Designing a minibinder against human TNF ligand superfamily member 13

The starting design is a helical minibinder of 85 residues, which lays its third and fourth helices against strands and loops of the THD domain of human tumor necrosis factor ligand superfamily member 13 (APRIL). All structures and outcomes here are computer predictions, and none has been confirmed by experiment.

Target sequence: SVLHLVPINATSKDDSDVTEVMWQPALRRGRGLQAQGYGVRIQDAGVYLLYSQVLFQDVTFTMGQVVSREGQGRQETLFRCIRSMPSHPDRAYNSCYSAGVFHLHQGDILSVIIPRARAKLNLSPHGTFLGFVKL

Starting design: SKEMKKGVKKVVKVFKKSGGNKKKVIKAFKKFLKKFLKDPELSKKFLRDFKRELKAANKLLAKGKKDKAVEKIEVQVKVQAKFIQ

In silico complex, binder last:
Amino acid sequence: SVLHLVPINATSKDDSDVTEVMWQPALRRGRGLQAQGYGVRIQDAGVYLLYSQVLFQDVTFTMGQVVSREGQGRQETLFRCIRSMPSHPDRAYNSCYSAGVFHLHQGDILSVIIPRARAKLNLSPHGTFLGFVKL
Amino acid sequence: SKEMKKGVKKVVKVFKKSGGNKKKVIKAFKKFLKKFLKDPELSKKFLRDFKRELKAANKLLAKGKKDKAVEKIEVQVKVQAKFIQ
């Protein structure tokens, strides 16, 4: 099964130190994966190729994202991507892509977290996306 | 972690008390990296990013914008700390 997601929005709650991305499906084949706004619920356990790209447009020099799994009362980082942003505001674009292969369990919720409140990112589906391919 | 949060606060405290003194603040940040990060290549990258942010924070101090300068340092170290964990 395949689920490729593109952003609807990126938000931070008041008093939050993070920015989260709200996703919508752009390509779906098969079943066993459910988009749930800021997260994706795993319905079918298995081995998945996961990939994430975020296009940052921001002046903070260290940027990046974490792909987090929450399941069975635990939260853990599956993988992360870290980039240095360009110094000059006019050139403050950088993309951060990472991928990995993971065993996911039924009921796991996966999300993309940027560890900065009100992070500036580009919501173009060509620059920011999240995907799952069951192997 | 509690220990990581204490480390972040210590770097911010040195920035505040030293008035952004480069030597003192960079020394404090290097101690933070040595304690929490075992990756030499990522340490070099984080130090470079921190030095750039320190320069930006000191420009804010020069304009009398102390609260914004402190926030800039705190946000940078917190972001880097989250990638270390």

On helix 3, binder L42, K45 and F46 gather around target I82. Binder D49 hydrogen-bonds to target T62 and S84, and joins binder R52 and E53 against target F61. On helix 4, binder Q76 and Q80 hydrogen-bond to target T62, while binder V75, V79 and K82 line the target loop bearing P115 and R116. Binder K78 forms a salt bridge with target D17, and binder F83 lies across the strands around target G64 and I82. This design is the first running best.

1. How does G7A+D49N+Q76N compare with the start? Result: Predicted binding is greatly reduced, and the start remains the running best. Binder G7, on helix 1, has no lasting contact with the target, whereas D49 and Q76 both hydrogen-bond to target T62. The mutant cannot be placed reliably. Removing a charge and shortening a side chain at this polar patch may be responsible, but no substitution is tested alone.

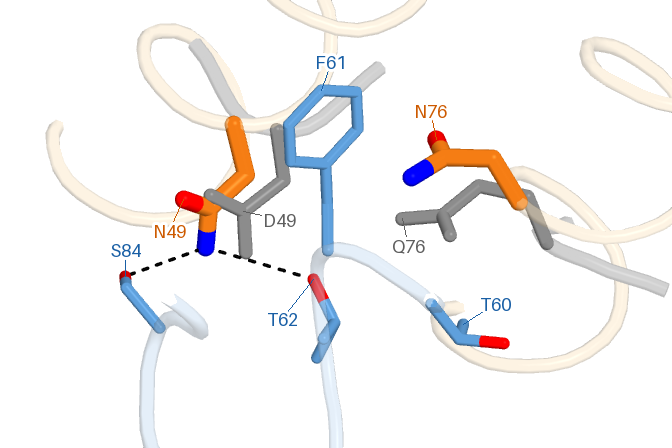
Binder D49N and Q76N beside target T60, F61, T62 and S84, with old side chains gray, new ones orange and target residues blue. The close-ups each come from a single predicted structure, whose polar contacts are dashed; some don't hold up in repeat predictions, and the text doesn't count them.

2. What does K45M+F83L do? Result: The mutant ranks slightly higher and becomes the running best. Binder M45 gives up lysine's hydrogen bond to target S84 but lies along target I82, R83 and S84. Binder L83 covers less than phenylalanine, yet still touches target G64, I82 and P115 and keeps the backbone hydrogen bond to target R80. New hydrogen bonds link binder Q76 to the target F61 backbone, and the binder Q85 backbone to target R80. Both nonpolar replacements plausibly suit the surface around target I82.

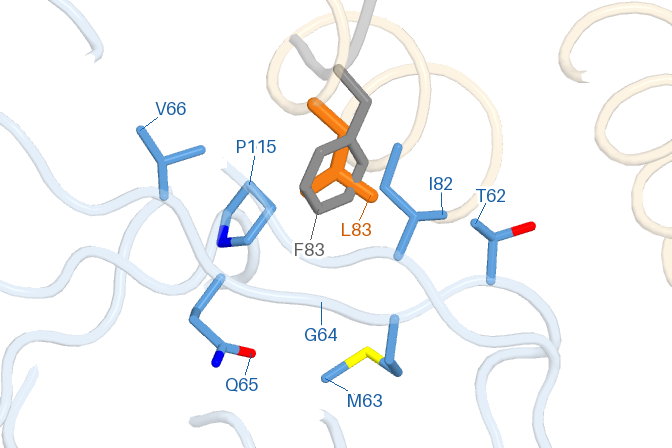
Binder F83L among target T62, G64, V66, I82 and P115.

3. How does F46A+D49N+E53I fare? Result: Predicted affinity falls sharply, and no dependable pose emerges. In the running best, binder F46 rests on target T62 and I82, while D49 and E53 touch target F61. Cutting the ring back to alanine could leave a gap, although the other substitutions may contribute.

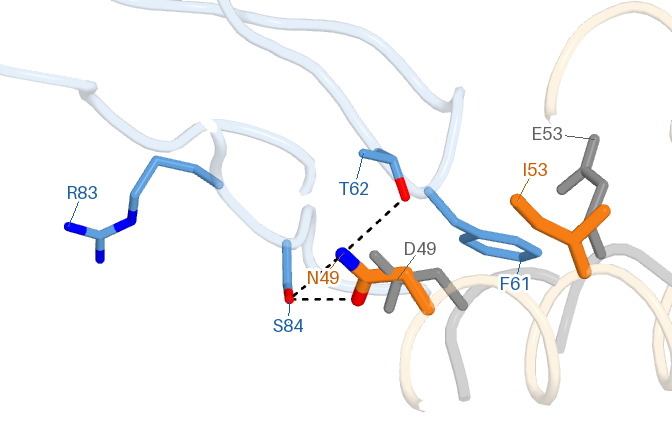
Binder D49N and E53I near target F61, T62, R83 and S84.

4. Where does D49H+E53Q+L83T rank? Result: It ranks far lower, with its position on the target uncertain. Histidine puts a ring where binder D49 bonds to target T62 and S84, and glutamine removes a charge beside target F61. Threonine is shorter and more polar than binder L83, so the hold of both helices may suffer.

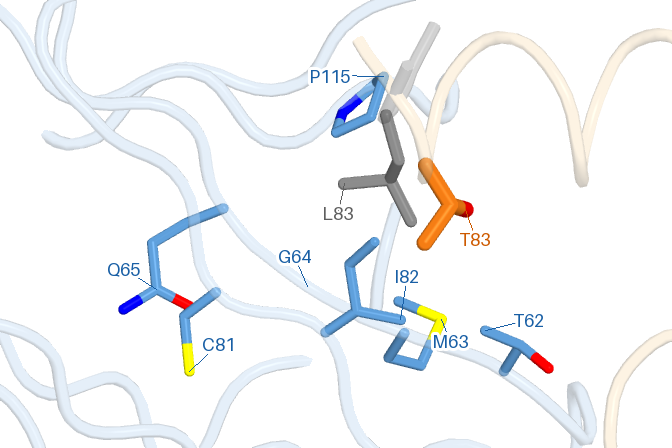
Binder L83T with target T62, G64, I82 and P115.

5. What follows from E53F+L83V? Result: This is a much poorer predicted binder, and its contacts cannot be assigned reliably. Valine remains nonpolar but branches close to the backbone, and may not reach target G64, I82 and P115 as leucine does. The new ring at binder position 53, which normally meets target F61, complicates that inference.

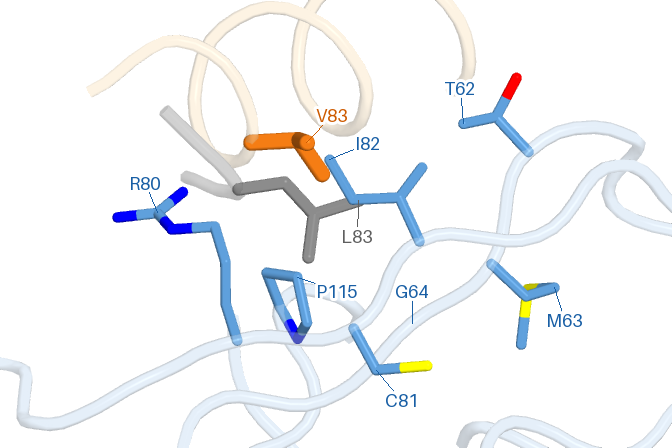
Binder L83V with target G64, R80, I82 and P115.

6. What is the effect of D49N+E53F+Q85D? Result: Predicted binding is reduced. The local contacts do little to explain it: binder N49 still hydrogen-bonds to target T62 and S84, binder F53 touches target F61, and binder D85 keeps the backbone bond to target R80. Elsewhere, binder V75 leaves target R116 and binder K78 loses its salt bridge to target D17, which may account for the decline. Since a pose survives with D49N and E53F, their companions in mutants 1, 3 and 5 become likelier causes of those larger losses.

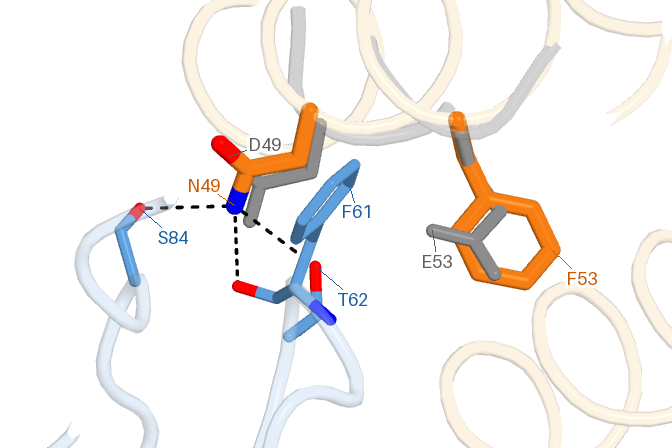
Binder D49N and E53F beside target F61, T62 and S84.

7. How does the design respond to D49T+E53K+L83D? Result: Predicted affinity falls steeply, leaving no trustworthy pose. Aspartate brings a charge to the spot where binder L83 meets nonpolar target I82 and P115, and burying it would probably be costly. The mutant also alters the hydrogen-bonding group at binder position 49 and reverses the charge next to target F61.

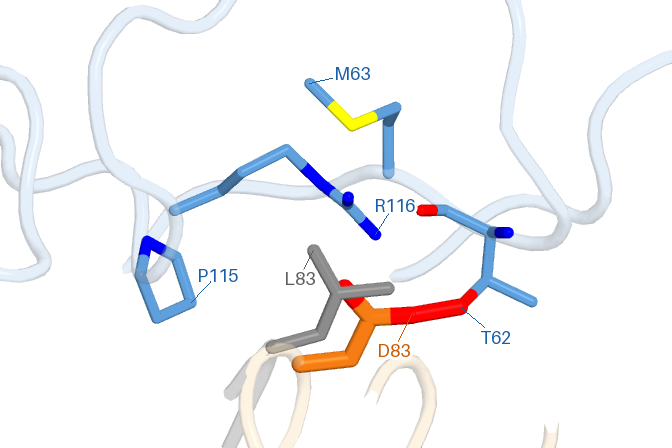
Binder L83D near target T62, M63, P115 and R116, with the old binder superimposed on the new pose.

8. What happens with L83Y+Q85W? Result: The mutant ranks far below the running best and has no convincing placement. Binder L83 and Q85 both make backbone hydrogen bonds to target R80. Phenylalanine fits at position 83 in the starting design, so tyrosine's hydroxyl or the bulky terminal tryptophan seems a likelier problem than a ring at 83 as such.

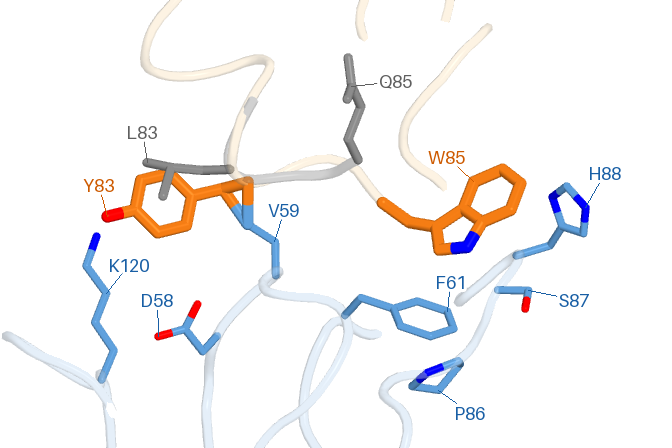
Binder L83Y and Q85W near target V59, F61, P86 and H88, with the old binder overlaid on the new pose.

9. How does R52V+K78N+L83Q compare? Result: Predicted binding is much reduced, and the modelled arrangement is unreliable. Asparagine cannot replace the salt bridge from binder K78 to target D17, and valine has less reach toward target F61 than binder R52. Glutamine offers a polar amide to leucine's largely nonpolar site. Any of these could matter.

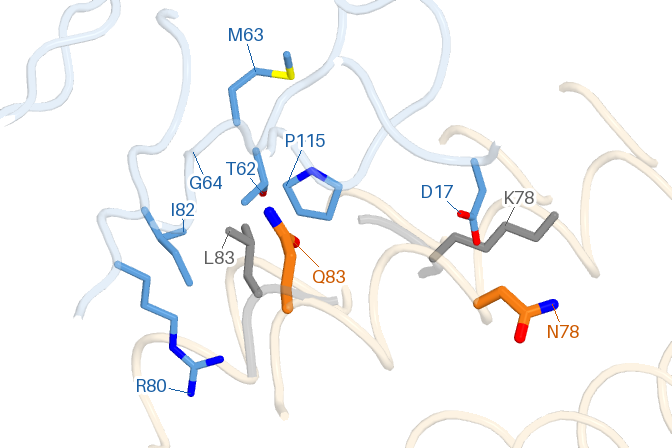
Binder L83Q and K78N with target D17, G64, I82 and P115.

10. What does M45Y+R52S+Q76W yield? Result: It yields a far poorer predicted binder with no well-defined pose. Binder Q76 hydrogen-bonds to target T62 and the F61 backbone, a geometry that tryptophan is unlikely to reproduce. Serine at binder position 52 may also forfeit contact with target F61, and the effect of tyrosine at 45 cannot be separated out.

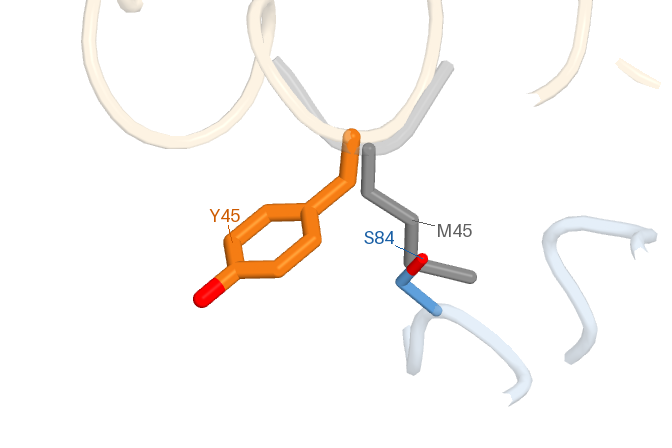
Binder M45Y and target S84, with the old binder superimposed on the new pose.

11. Where does D49H+V75Q stand? Result: It ranks much lower, and its interface is too uncertain to read. As in mutant 4, histidine may fit badly where binder D49 bridges target T62 and S84. Glutamine also replaces the small nonpolar side chain resting against target R116, so histidine need not be the sole cause.

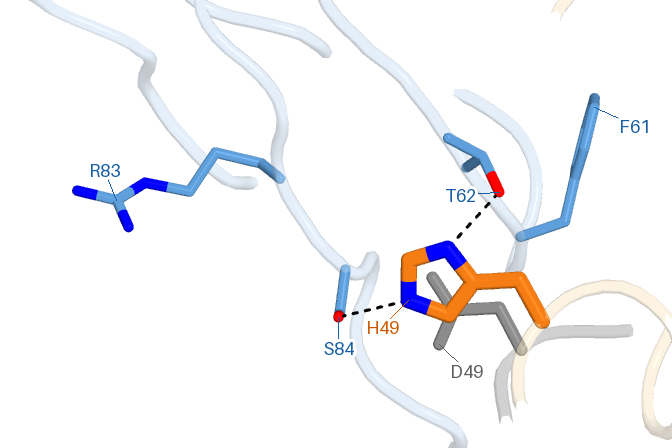
Binder D49H beside target F61, T62, R83 and S84.

12. What comes of D49E+Q80M+L83F? Result: Predicted affinity falls a long way, and no credible pose is found. Glutamate keeps the charge of binder D49, but its extra carbon may misalign the bonds to target T62 and S84. Methionine removes the amide through which binder Q80 bonds to target T62, while phenylalanine merely restores the starting residue.

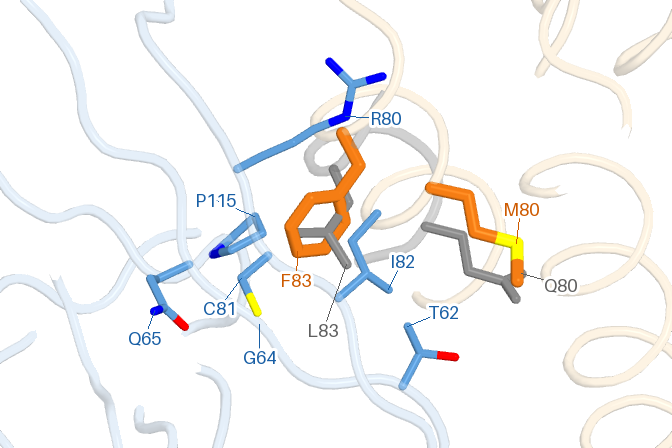
Binder L83F and Q80M with target T62, G64, I82 and P115.

13. How does L42M+Q76Y+K78H perform? Result: Predicted binding is strongly reduced, with no secure placement. Binder L42 touches target I82, binder Q76 bonds to target F61 and T62, and binder K78 pairs with target D17. Tyrosine may crowd the glutamine's site, and histidine, mostly uncharged at neutral pH, is probably a poor partner for the aspartate.

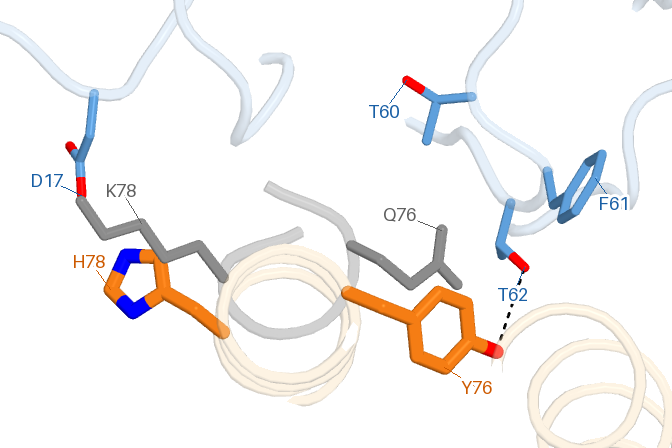
Binder Q76Y and K78H near target D17, T60, F61 and T62.

14. What is the outcome of M45W+E53W? Result: The mutant is a much poorer predicted binder, and how it would sit is unclear. Flexible side chains against target I82, R83, S84 and F61 give way to large, rigid rings. One or both may keep helix 3 from settling against the target.

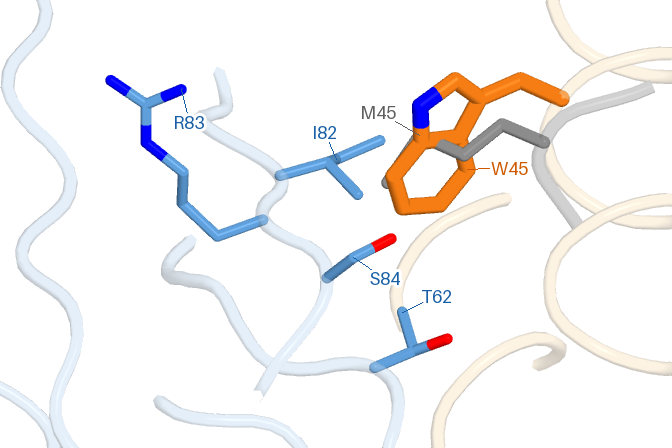
Binder M45W with target T62, I82, R83 and S84.

15. How does M45F+Q80M+I84M fare? Result: Predicted affinity rises, and this mutant becomes the running best. Binder F45 covers the same target residues as methionine. Binder M80 stays against target T62 without glutamine's hydrogen bond, and binder M84, like isoleucine, only grazes target R80. Binder R52 gains a hydrogen bond to target S84, and binder E53 gains one to the target F61 backbone, while binder Q76 trades its bond to target T62 for contact with T60. The gain may come from this resettling, and it points away from Q80M as the cause of the loss in mutant 12.

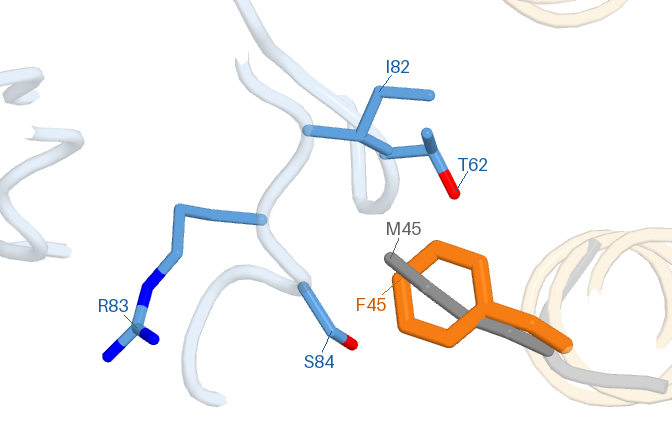
Binder M45F with target T62, I82, R83 and S84.

16. What does V75E+K82V+M84D do? Result: It ranks lower than the new running best. Salt bridges form from binder E75 to target R116 and from binder D39 to target R80, which binder D84 only brushes. However, binder V82 keeps target P115 but loses V18, binder L42 leaves target I82, and binder F46 and D49 lose their packing against target T62. The lost packing appears to outweigh the added charge pairs.

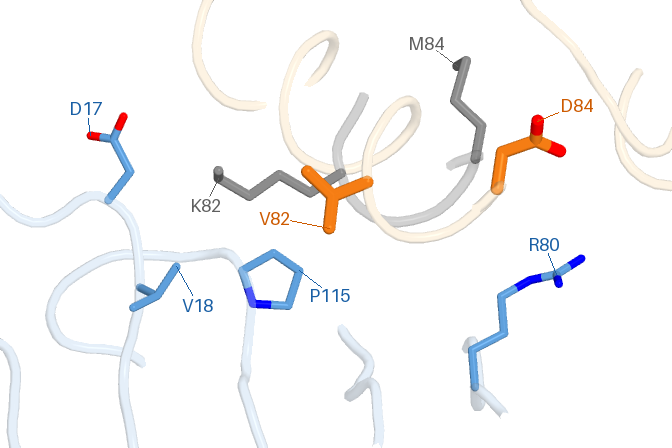
Binder K82V and M84D near target D17, V18, R80 and P115.

17. What happens with F45M+E53T+K82Y? Result: Predicted binding is improved, and these substitutions pass into the running best. Binder Y82 lets go of target V18 and spreads over target V66, I113 and P115, a nonpolar patch well suited to an aromatic ring. Binder M45 keeps phenylalanine's partners, while binder T53 loses the hydrogen bond to the target F61 backbone and hardly reaches that residue. Tyrosine's new packing is a plausible explanation, though no mutant isolates it.

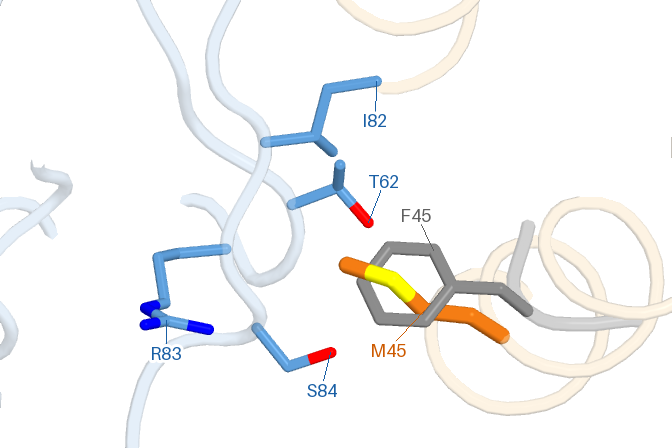
Binder F45M with target T62, I82, R83 and S84.

18. How does M45Q+L83F compare? Result: Predicted binding is essentially unchanged, so the running best stays. Binder Q45 hydrogen-bonds to target S84 but loses methionine's packing. Binder F83 adds packing against target Q65, V66 and R80, and binder V79 gains contact with target T62. The gains and losses may cancel, or both substitutions may be nearly neutral.

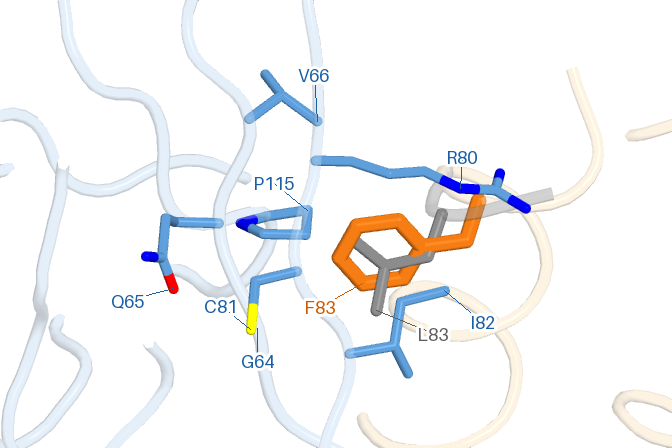
Binder L83F among target G64, Q65, V66, R80, I82 and P115.

The overall best is mutant 17, which differs from the start by K45M+E53T+Q80M+K82Y+F83L+I84M. It ranks far higher than the starting design, and its interface is predicted with moderate confidence.

Final design: SKEMKKGVKKVVKVFKKSGGNKKKVIKAFKKFLKKFLKDPELSKMFLRDFKRTLKAANKLLAKGKKDKAVEKIEVQVKVMAYLMQ

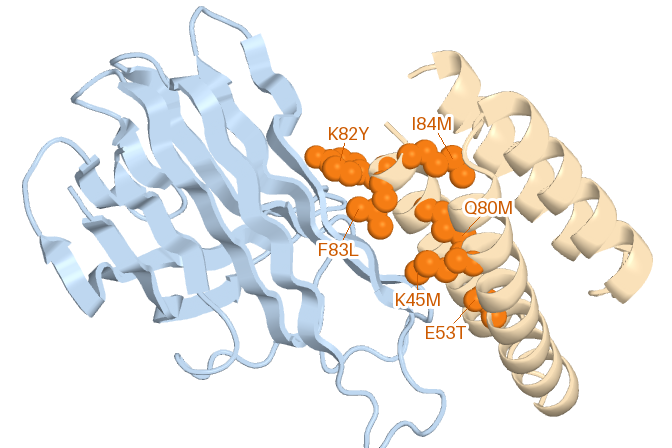
The whole final complex, with the target pale blue, the binder pale orange and side chains that differ from the start as orange spheres.

Because every mutant combines substitutions, the preferences at single positions are inferences. The predictions favor nonpolar cover of target I82 by binder L42, F46 and methionine or phenylalanine at 45. On helix 4, they favor leucine or phenylalanine at 83 over target G64, I82 and P115, tyrosine at 82 toward target V66 and I113, and methionine at 80 against target T62. Binder V75 and V79 stay against target R116.

Beside this packing, the favored designs keep a polar core of binder D49, bonded to target T62 and S84, and binder Q76, at target F61 and T62. They also keep binder R52 against target F61 and binder K78 paired with target D17, while position 53 can be as small as threonine. The predictions argue against polar, charged or shorter side chains at binder position 83, larger ones at 49, aromatic rings at 76, removing the ring at 46, and gaining salt bridges at the expense of packing.